The target is a YcgL domain-containing protein from Pseudomonadales.

Target sequence: MSVKHLYIFFNDGQRMSLAFPTQKEDPLQAIRGLREQMNTPFISFEVDGDLLMIPRESIKYIQVCPAPSGLPELTIRGASLLE

Starting antibody (heavy chain HC, light chain LC, each numbered sequentially): VH: EVQLVQSGAEVKKPGESLKISCKGSGYTFTKYIMHWVRQAPGQRLEWMGSIKVWSGYTAYNQKFKDRFVFSLDTSVSTAYLQISSLKAEDTAVYYCARNSAGAMAYWGQGTTVTVSS VL: DIQMTQSPSSVSASVGDRVTITCSASQGIGGYLNWYQQKPGKAPKLLIYHADTLHSGVPSRFSGSGSGTDFTLTISSLQPEDFATYYCQYYYNMIATFGGGTKLEIK

Here is the predicted structure of the unmutated complex.
Amino acid sequence: MSVKHLYIFFNDGQRMSLAFPTQKEDPLQAIRGLREQMNTPFISFEVDGDLLMIPRESIKYIQVCPAPSGLPELTIRGASLLE
Amino acid sequence: EVQLVQSGAEVKKPGESLKISCKGSGYTFTKYIMHWVRQAPGQRLEWMGSIKVWSGYTAYNQKFKDRFVFSLDTSVSTAYLQISSLKAEDTAVYYCARNSAGAMAYWGQGTTVTVSS
Amino acid sequence: DIQMTQSPSSVSASVGDRVTITCSASQGIGGYLNWYQQKPGKAPKLLIYHADTLHSGVPSRFSGSGSGTDFTLTISSLQPEDFATYYCQYYYNMIATFGGGTKLEIK
């Protein structure tokens, strides 16, 4: 369904946590937008009225919670963390 | 654990000034917005304004743009509300609250201010 | 300026009842609505943010719904500790507006 939380893990060990109200737009479109942002020099967010531009190279990975109803192509499904 | 501890109750006369402190602990003070909220006896909660702790950028409710000043001392993780030229209608409980996820998730215990004529 | 109107201003209910409190915005506010509980002499506590997301530690009998201009807070089975005043709040980009509050009295 709609993404509620997004966690950005940075290469320096810091993380940023973002919360969103329920979106009425297509969840697949939101995921495609995020993936397209990863092909640009910066990933941009409006946060509390500020434009936050995050250099792509600073990001280790992004966690999207909950997983949207439509997963990206080539997603390996069904994994559980060991331990 | 996130805690906001406010300064103690104040009894003042009209025309005086006061400064309420709000000390944050258990989190990185400069990463979050701080809000100030007033509640007069028997009345609703009233947003006074907010400050971005990392930059000092402040938004005031237009009702409180005069006589009410927000400030910070980040070296001691403390936000301040200063009220000048106190009036009887300033009698209220004043709260600080820390932002999280677009909401006032953590609140100080409140500072009771009584202005008697 | 956005105005928030709560109704009812007060409600009496029995333990175990389902209680619904409403909040209306003077214009569309998307899902940028929060709910708070305040007991006499205490600071408010966040219950729900972004209209429908339960804050950590809040009992699951509380739920929120709505988008746009009309919002509800529901308590599915009222408990004695739920006697309080409930506030809705619009919040977006540092600007907040509280509703007038709804006092919940337990019969």

All structures and outcomes here are computed, and none has been tested experimentally.

Q: HC Asn99 grazes target Asp48, while LC His50 rests against target Ala19, Phe20 and Pro21 and hydrogen-bonds to Phe20's backbone. What follows HC N99K with LC H50V?

A: Predicted affinity falls sharply, and no reliable binding mode emerges. Valine cannot make histidine's hydrogen bond, though either swap could be responsible.

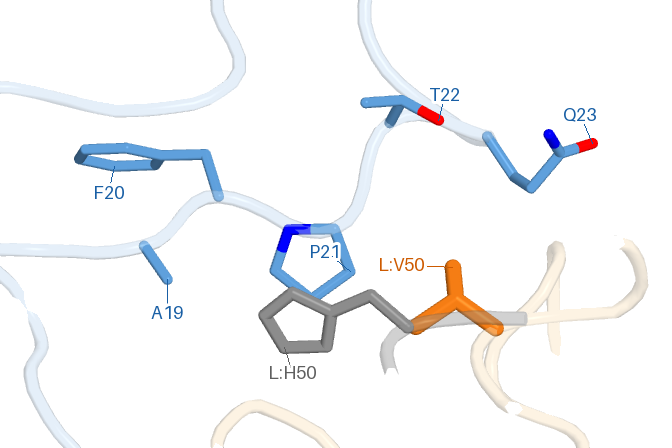
LC H50V near target Ala19 to Gln23, with the old side chain gray, the new one orange and target residues blue. These views use one predicted model apiece and draw its polar contacts as dashes; only those that persist from model to model count as bonds in the text.

Q: HC Trp54 brushes target Asp50, and LC Tyr32 joins LC His50 against target Pro21. How does HC W54N with LC Y32V/H50L fare?

A: Predicted affinity plunges, leaving the placement uncertain. Removing both rings beside Pro21 plausibly dismantles that patch.

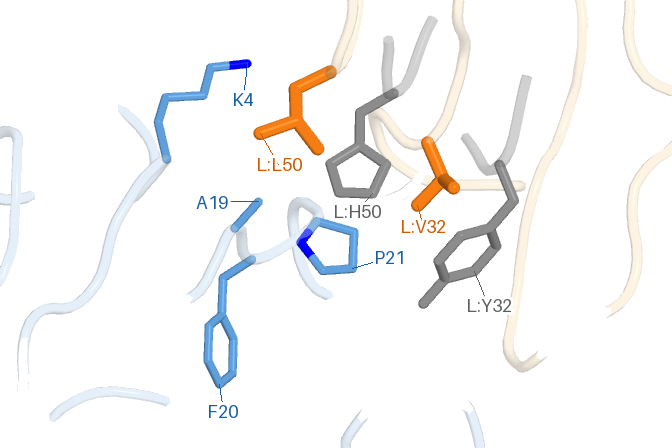
LC Y32V/H50L near target Lys4, Ala19, Phe20 and Pro21.

Q: LC Tyr32 meets target Pro21, LC Thr53 hydrogen-bonds to target Lys4, and LC Asn93 lies against target Asp48 and Gly49, bonding to the latter's backbone. What does LC Y32W/T53L/N93I do?

A: It brings a large fall in predicted affinity, with no dependable docking. Leucine and isoleucine side chains cannot hydrogen-bond, and tryptophan may be too bulky.

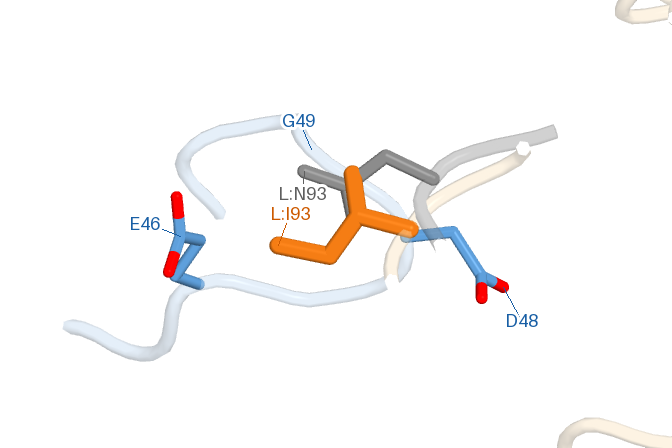
LC N93I near target Glu46, Asp48 and Gly49.

Q: HC Tyr57 has no stable contact, HC Asn99 grazes target Asp48, and LC Thr53 bonds to target Lys4. What about HC Y57R/N99Q with LC T53D?

A: Predicted affinity rises, and this design replaces the start as the template for further swaps. LC Asp53 forms a salt bridge with Lys4, while HC Gln99 and the unchanged LC Tyr91 hydrogen-bond to Asp48. HC Arg57 has no steady partner here. Charge pairing and glutamine's longer reach may both help.

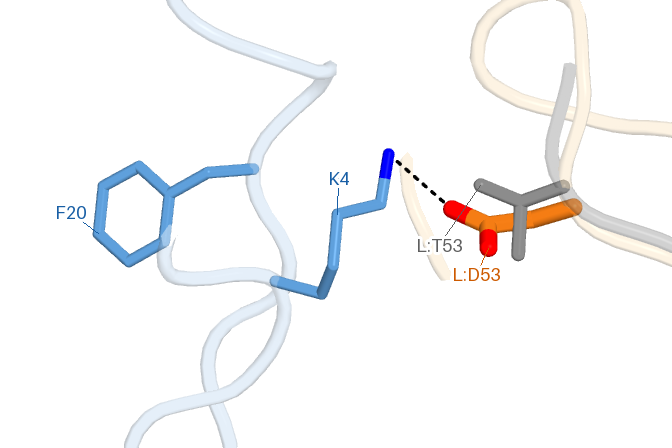
LC T53D near target Lys4 and Phe20.

Q: LC Tyr32 touches target Pro21, and LC Tyr91 bonds to target Asp48. Where does LC Y32G/Y91R lead?

A: Predicted affinity falls steeply, without a credible complex. Arginine's charge should suit Asp48, but losing both rings probably costs too much.

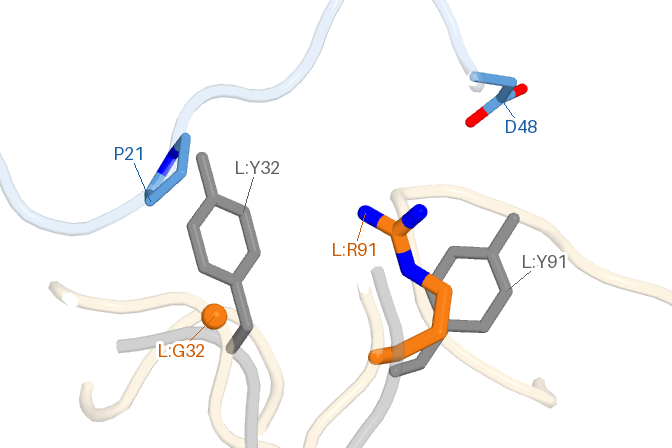
LC Y32G/Y91R near target Pro21 and Asp48.

Q: HC Lys52 bonds to target Asp48's backbone and salt-bridges target Asp50, LC Asp53 pairs with target Lys4, and LC Tyr91 bonds to Asp48. What comes of HC K52G with LC D53I/Y91R?

A: Predicted affinity falls. HC Gly52 loses contact, LC Ile53 merely leans on Lys4, and LC Arg91 only skims Asp48. HC Arg57 picks up Asp50, apparently without making up for the lost polar bonds.

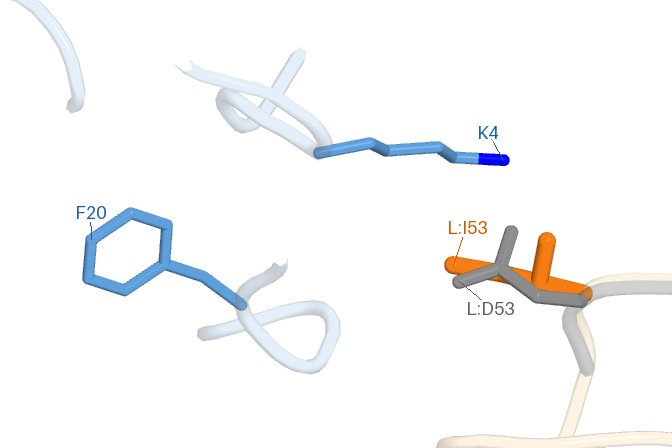
LC D53I near target Lys4 and Phe20.

Q: HC Trp54 brushes target Asp50, HC Gln99 bonds to target Asp48, and LC Asp53 pairs with target Lys4. How does HC W54R/Q99N with LC D53N compare?

A: This step lowers predicted affinity. HC Arg54 finds no partner, HC Asn99 hardly reaches Asp48, and LC Tyr91 loses its bond there. LC Asn53 keeps only a hydrogen bond to Lys4. Although HC Arg57 bridges to Asp50, undoing the template's earlier gains probably matters more.

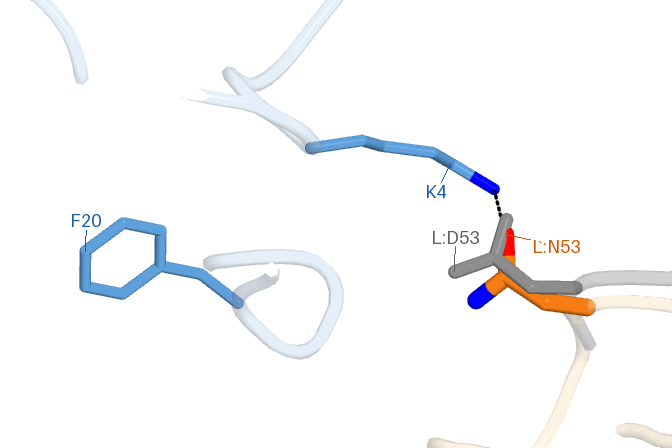
LC D53N near target Lys4 and Phe20.

Q: LC Gly31 skims target Pro21, LC Tyr49 bonds to target His5, and LC Asn93 bonds to target Glu46 and Gly49. What follows LC G31P/Y49D/N93V?

A: Predicted affinity falls a long way, and the binding mode is unresolved. Valine gives up asparagine's hydrogen bonds, and proline may strain its loop.

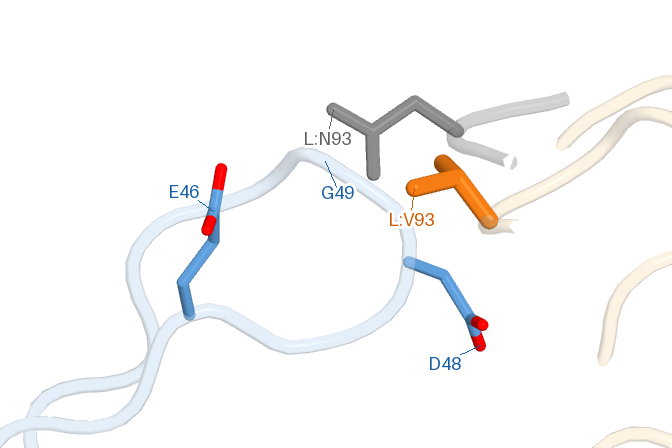
LC N93V near target Glu46, Asp48 and Gly49.

Q: HC Trp54 brushes target Asp50, HC Ala105 has no lasting contact, and LC Tyr32 meets target Pro21. What does HC W54S/A105D with LC Y32F do?

A: Predicted affinity holds about level, so the template stays. LC Phe32 still meets Pro21, suggesting the hydroxyl is dispensable, and neither new HC residue engages. HC Arg57 gains target Asp48 and Asp50, and LC His50 bonds to target Phe20, while LC Tyr49 releases target His5.

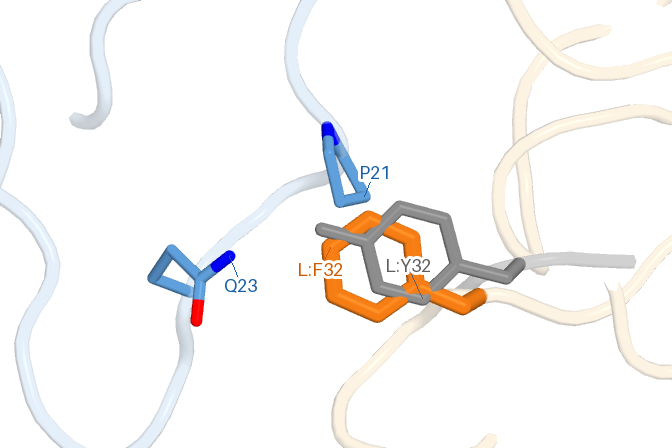
LC Y32F near target Pro21 and Gln23.

Q: HC Lys52 holds target Asp48 and Asp50, and LC Tyr32 touches target Pro21. What about HC K52R with LC Y32M?

A: A large fall in predicted affinity follows, with no trustworthy placement. The charge is preserved, so arginine's shape or the missing ring may be responsible.

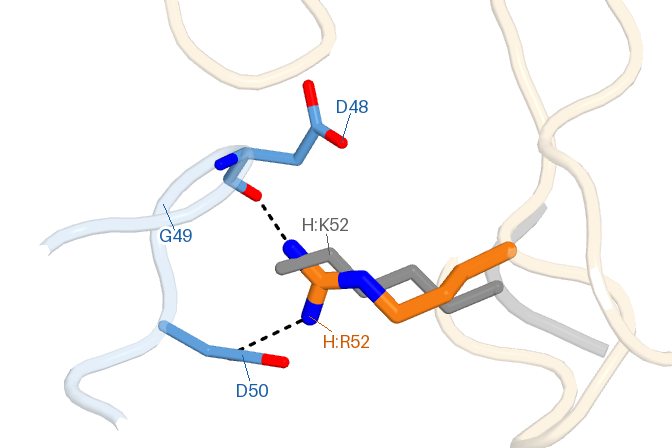
HC K52R near target Asp48, Gly49 and Asp50.

Q: With those same contacts in place, how does HC K52H with LC Y32I fare?

A: Predicted affinity falls heavily, and the antibody shifts. HC His52, shorter and mostly neutral, only grazes target Asp50. LC Ile32 still touches target Pro21, but LC His50 slips off target Phe20 and Pro21, and LC Tyr49 leaves target His5. New bonds from HC Arg57 to target Asp48 and Asp50 seem insufficient.

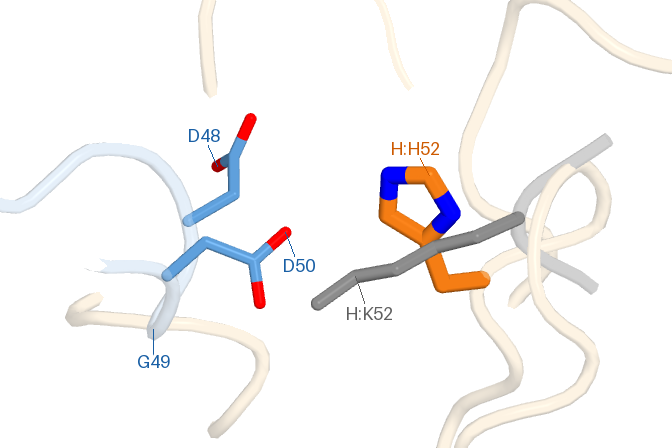
HC K52H near target Asp48, Gly49 and Asp50.

Q: LC Tyr32 meets target Pro21, and LC Tyr91 bonds to target Asp48. What comes of LC Y32F/Y91D?

A: Predicted affinity drops far below the template's. LC Phe32 keeps its contact, but LC Asp91 makes none. Since Y32F was tolerated earlier, suspicion falls on Y91D, which removes a bond and puts negative charge near Asp48.

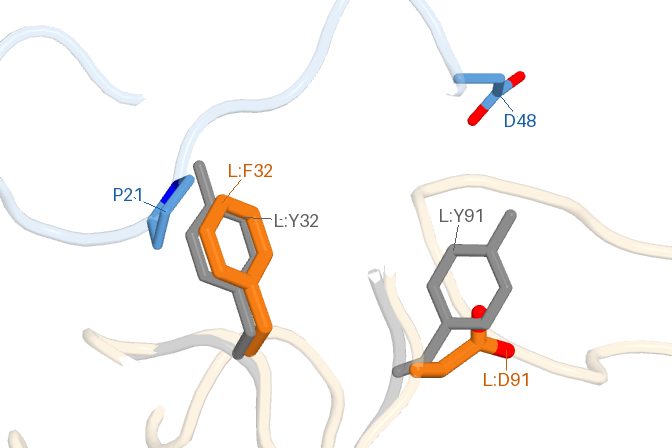
LC Y32F/Y91D near target Pro21 and Asp48.

Q: HC Lys52 holds target Asp48 and Asp50, while LC Gly31 skims target Pro21 and LC Tyr32 rests against it. What follows HC K52R with LC G31L/Y32S?

A: The step sharply lowers predicted affinity and yields no convincing complex. Serine probably covers Pro21 poorly, though the other swaps may contribute.

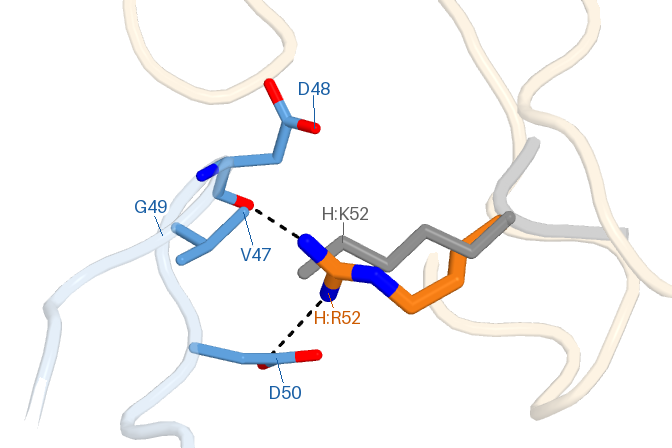
HC K52R near target Val47, Asp48, Gly49 and Asp50.

Q: Neither HC Thr58 nor HC Ser100 steadily contacts the target. What does HC T58I/S100R do?

A: Predicted affinity rises, making this the template. Neither new residue engages the target, and LC Tyr49 loses its bond to target His5, so the contacts do not explain the gain.

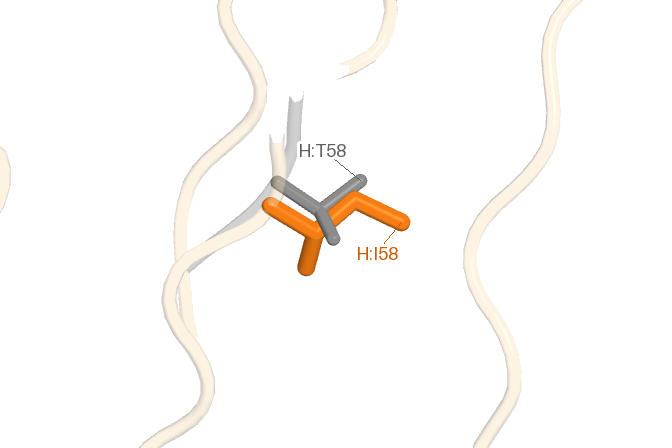
HC T58I, with no target residue close enough to draw.

Q: HC Thr28, HC Tyr32 and LC Gly30 all lack stable target contacts. How does HC T28N/Y32H with LC G30S compare?

A: Predicted affinity is essentially unchanged, and the swaps are dropped. The new residues also stay clear of the target, while HC Lys52 loses some packing against target Asp50.

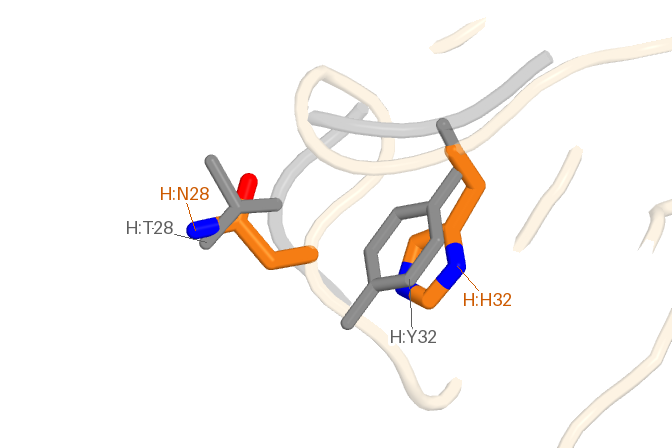
HC T28N/Y32H, with no target residue close enough to draw.

Q: HC Tyr32 and HC Met104 have no steady contacts, and HC Trp54 brushes target Asp50. What about HC Y32H/W54I/M104L?

A: Predicted affinity rises, and the swaps are kept. None of the new residues holds the target, but HC Arg57 bonds to target Asp48's backbone and LC Met94 settles against Asp48. HC Lys52 loses its backbone bond there, and LC Asp52 its bond to target Thr22. Any benefit is probably indirect.

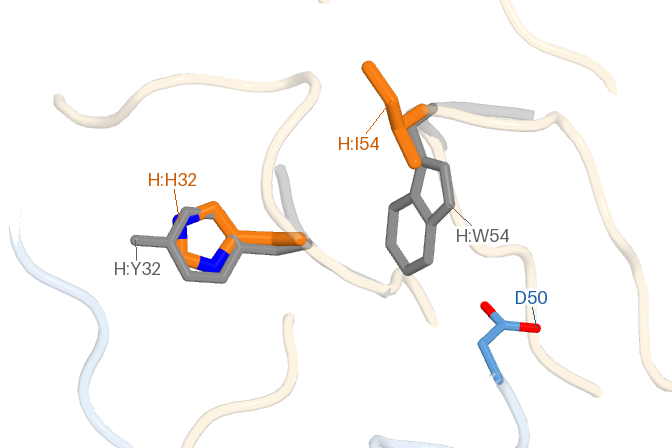
HC Y32H/W54I near target Asp50.

That design is the best overall, carrying HC Y32H/W54I/Y57R/T58I/N99Q/S100R/M104L and LC T53D. Its predicted affinity is far above the start's, with moderate confidence in the modelled interface.

Final sequence: VH: EVQLVQSGAEVKKPGESLKISCKGSGYTFTKHIMHWVRQAPGQRLEWMGSIKVISGRIAYNQKFKDRFVFSLDTSVSTAYLQISSLKAEDTAVYYCARQRAGALAYWGQGTTVTVSS VL: DIQMTQSPSSVSASVGDRVTITCSASQGIGGYLNWYQQKPGKAPKLLIYHADDLHSGVPSRFSGSGSGTDFTLTISSLQPEDFATYYCQYYYNMIATFGGGTKLEIK

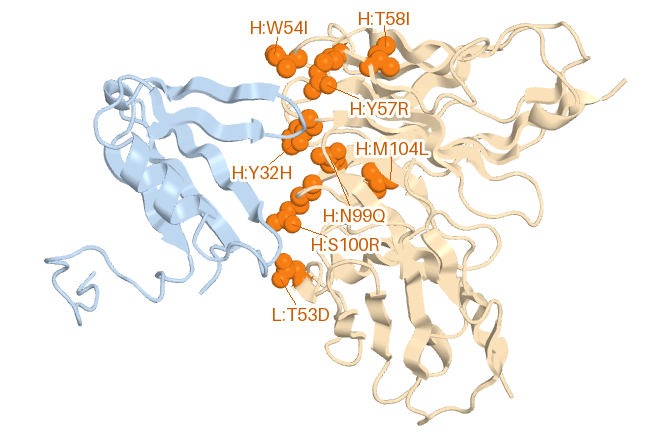
The final complex, with the target pale blue, the antibody pale orange and side chains that differ from the start as orange spheres.

For this target, the predictions favor polar partners around its acidic patch. Target Asp50 pairs with lysine at HC 52 and arginine at HC 57. Target Asp48 takes hydrogen bonds from glutamine at HC 99 and tyrosine at LC 91, with HC Ile33 and LC Met94 alongside. LC Tyr92 bonds to target Glu46, and LC Asn93 to the backbone of target Gly49.

Elsewhere, they favor aspartates at LC 52 and 53 facing target Lys4, histidine at LC 50 against target Ala19 to Pro21, and tyrosine or phenylalanine at LC 32 against Pro21. The bond to target His5 appears dispensable.

They disfavor an acid at LC 91, aliphatic residues at LC 50 or 93, other side chains tried at LC 32, and replacing HC Lys52, even with arginine. Because every step combines swaps, these single-position preferences remain inferences.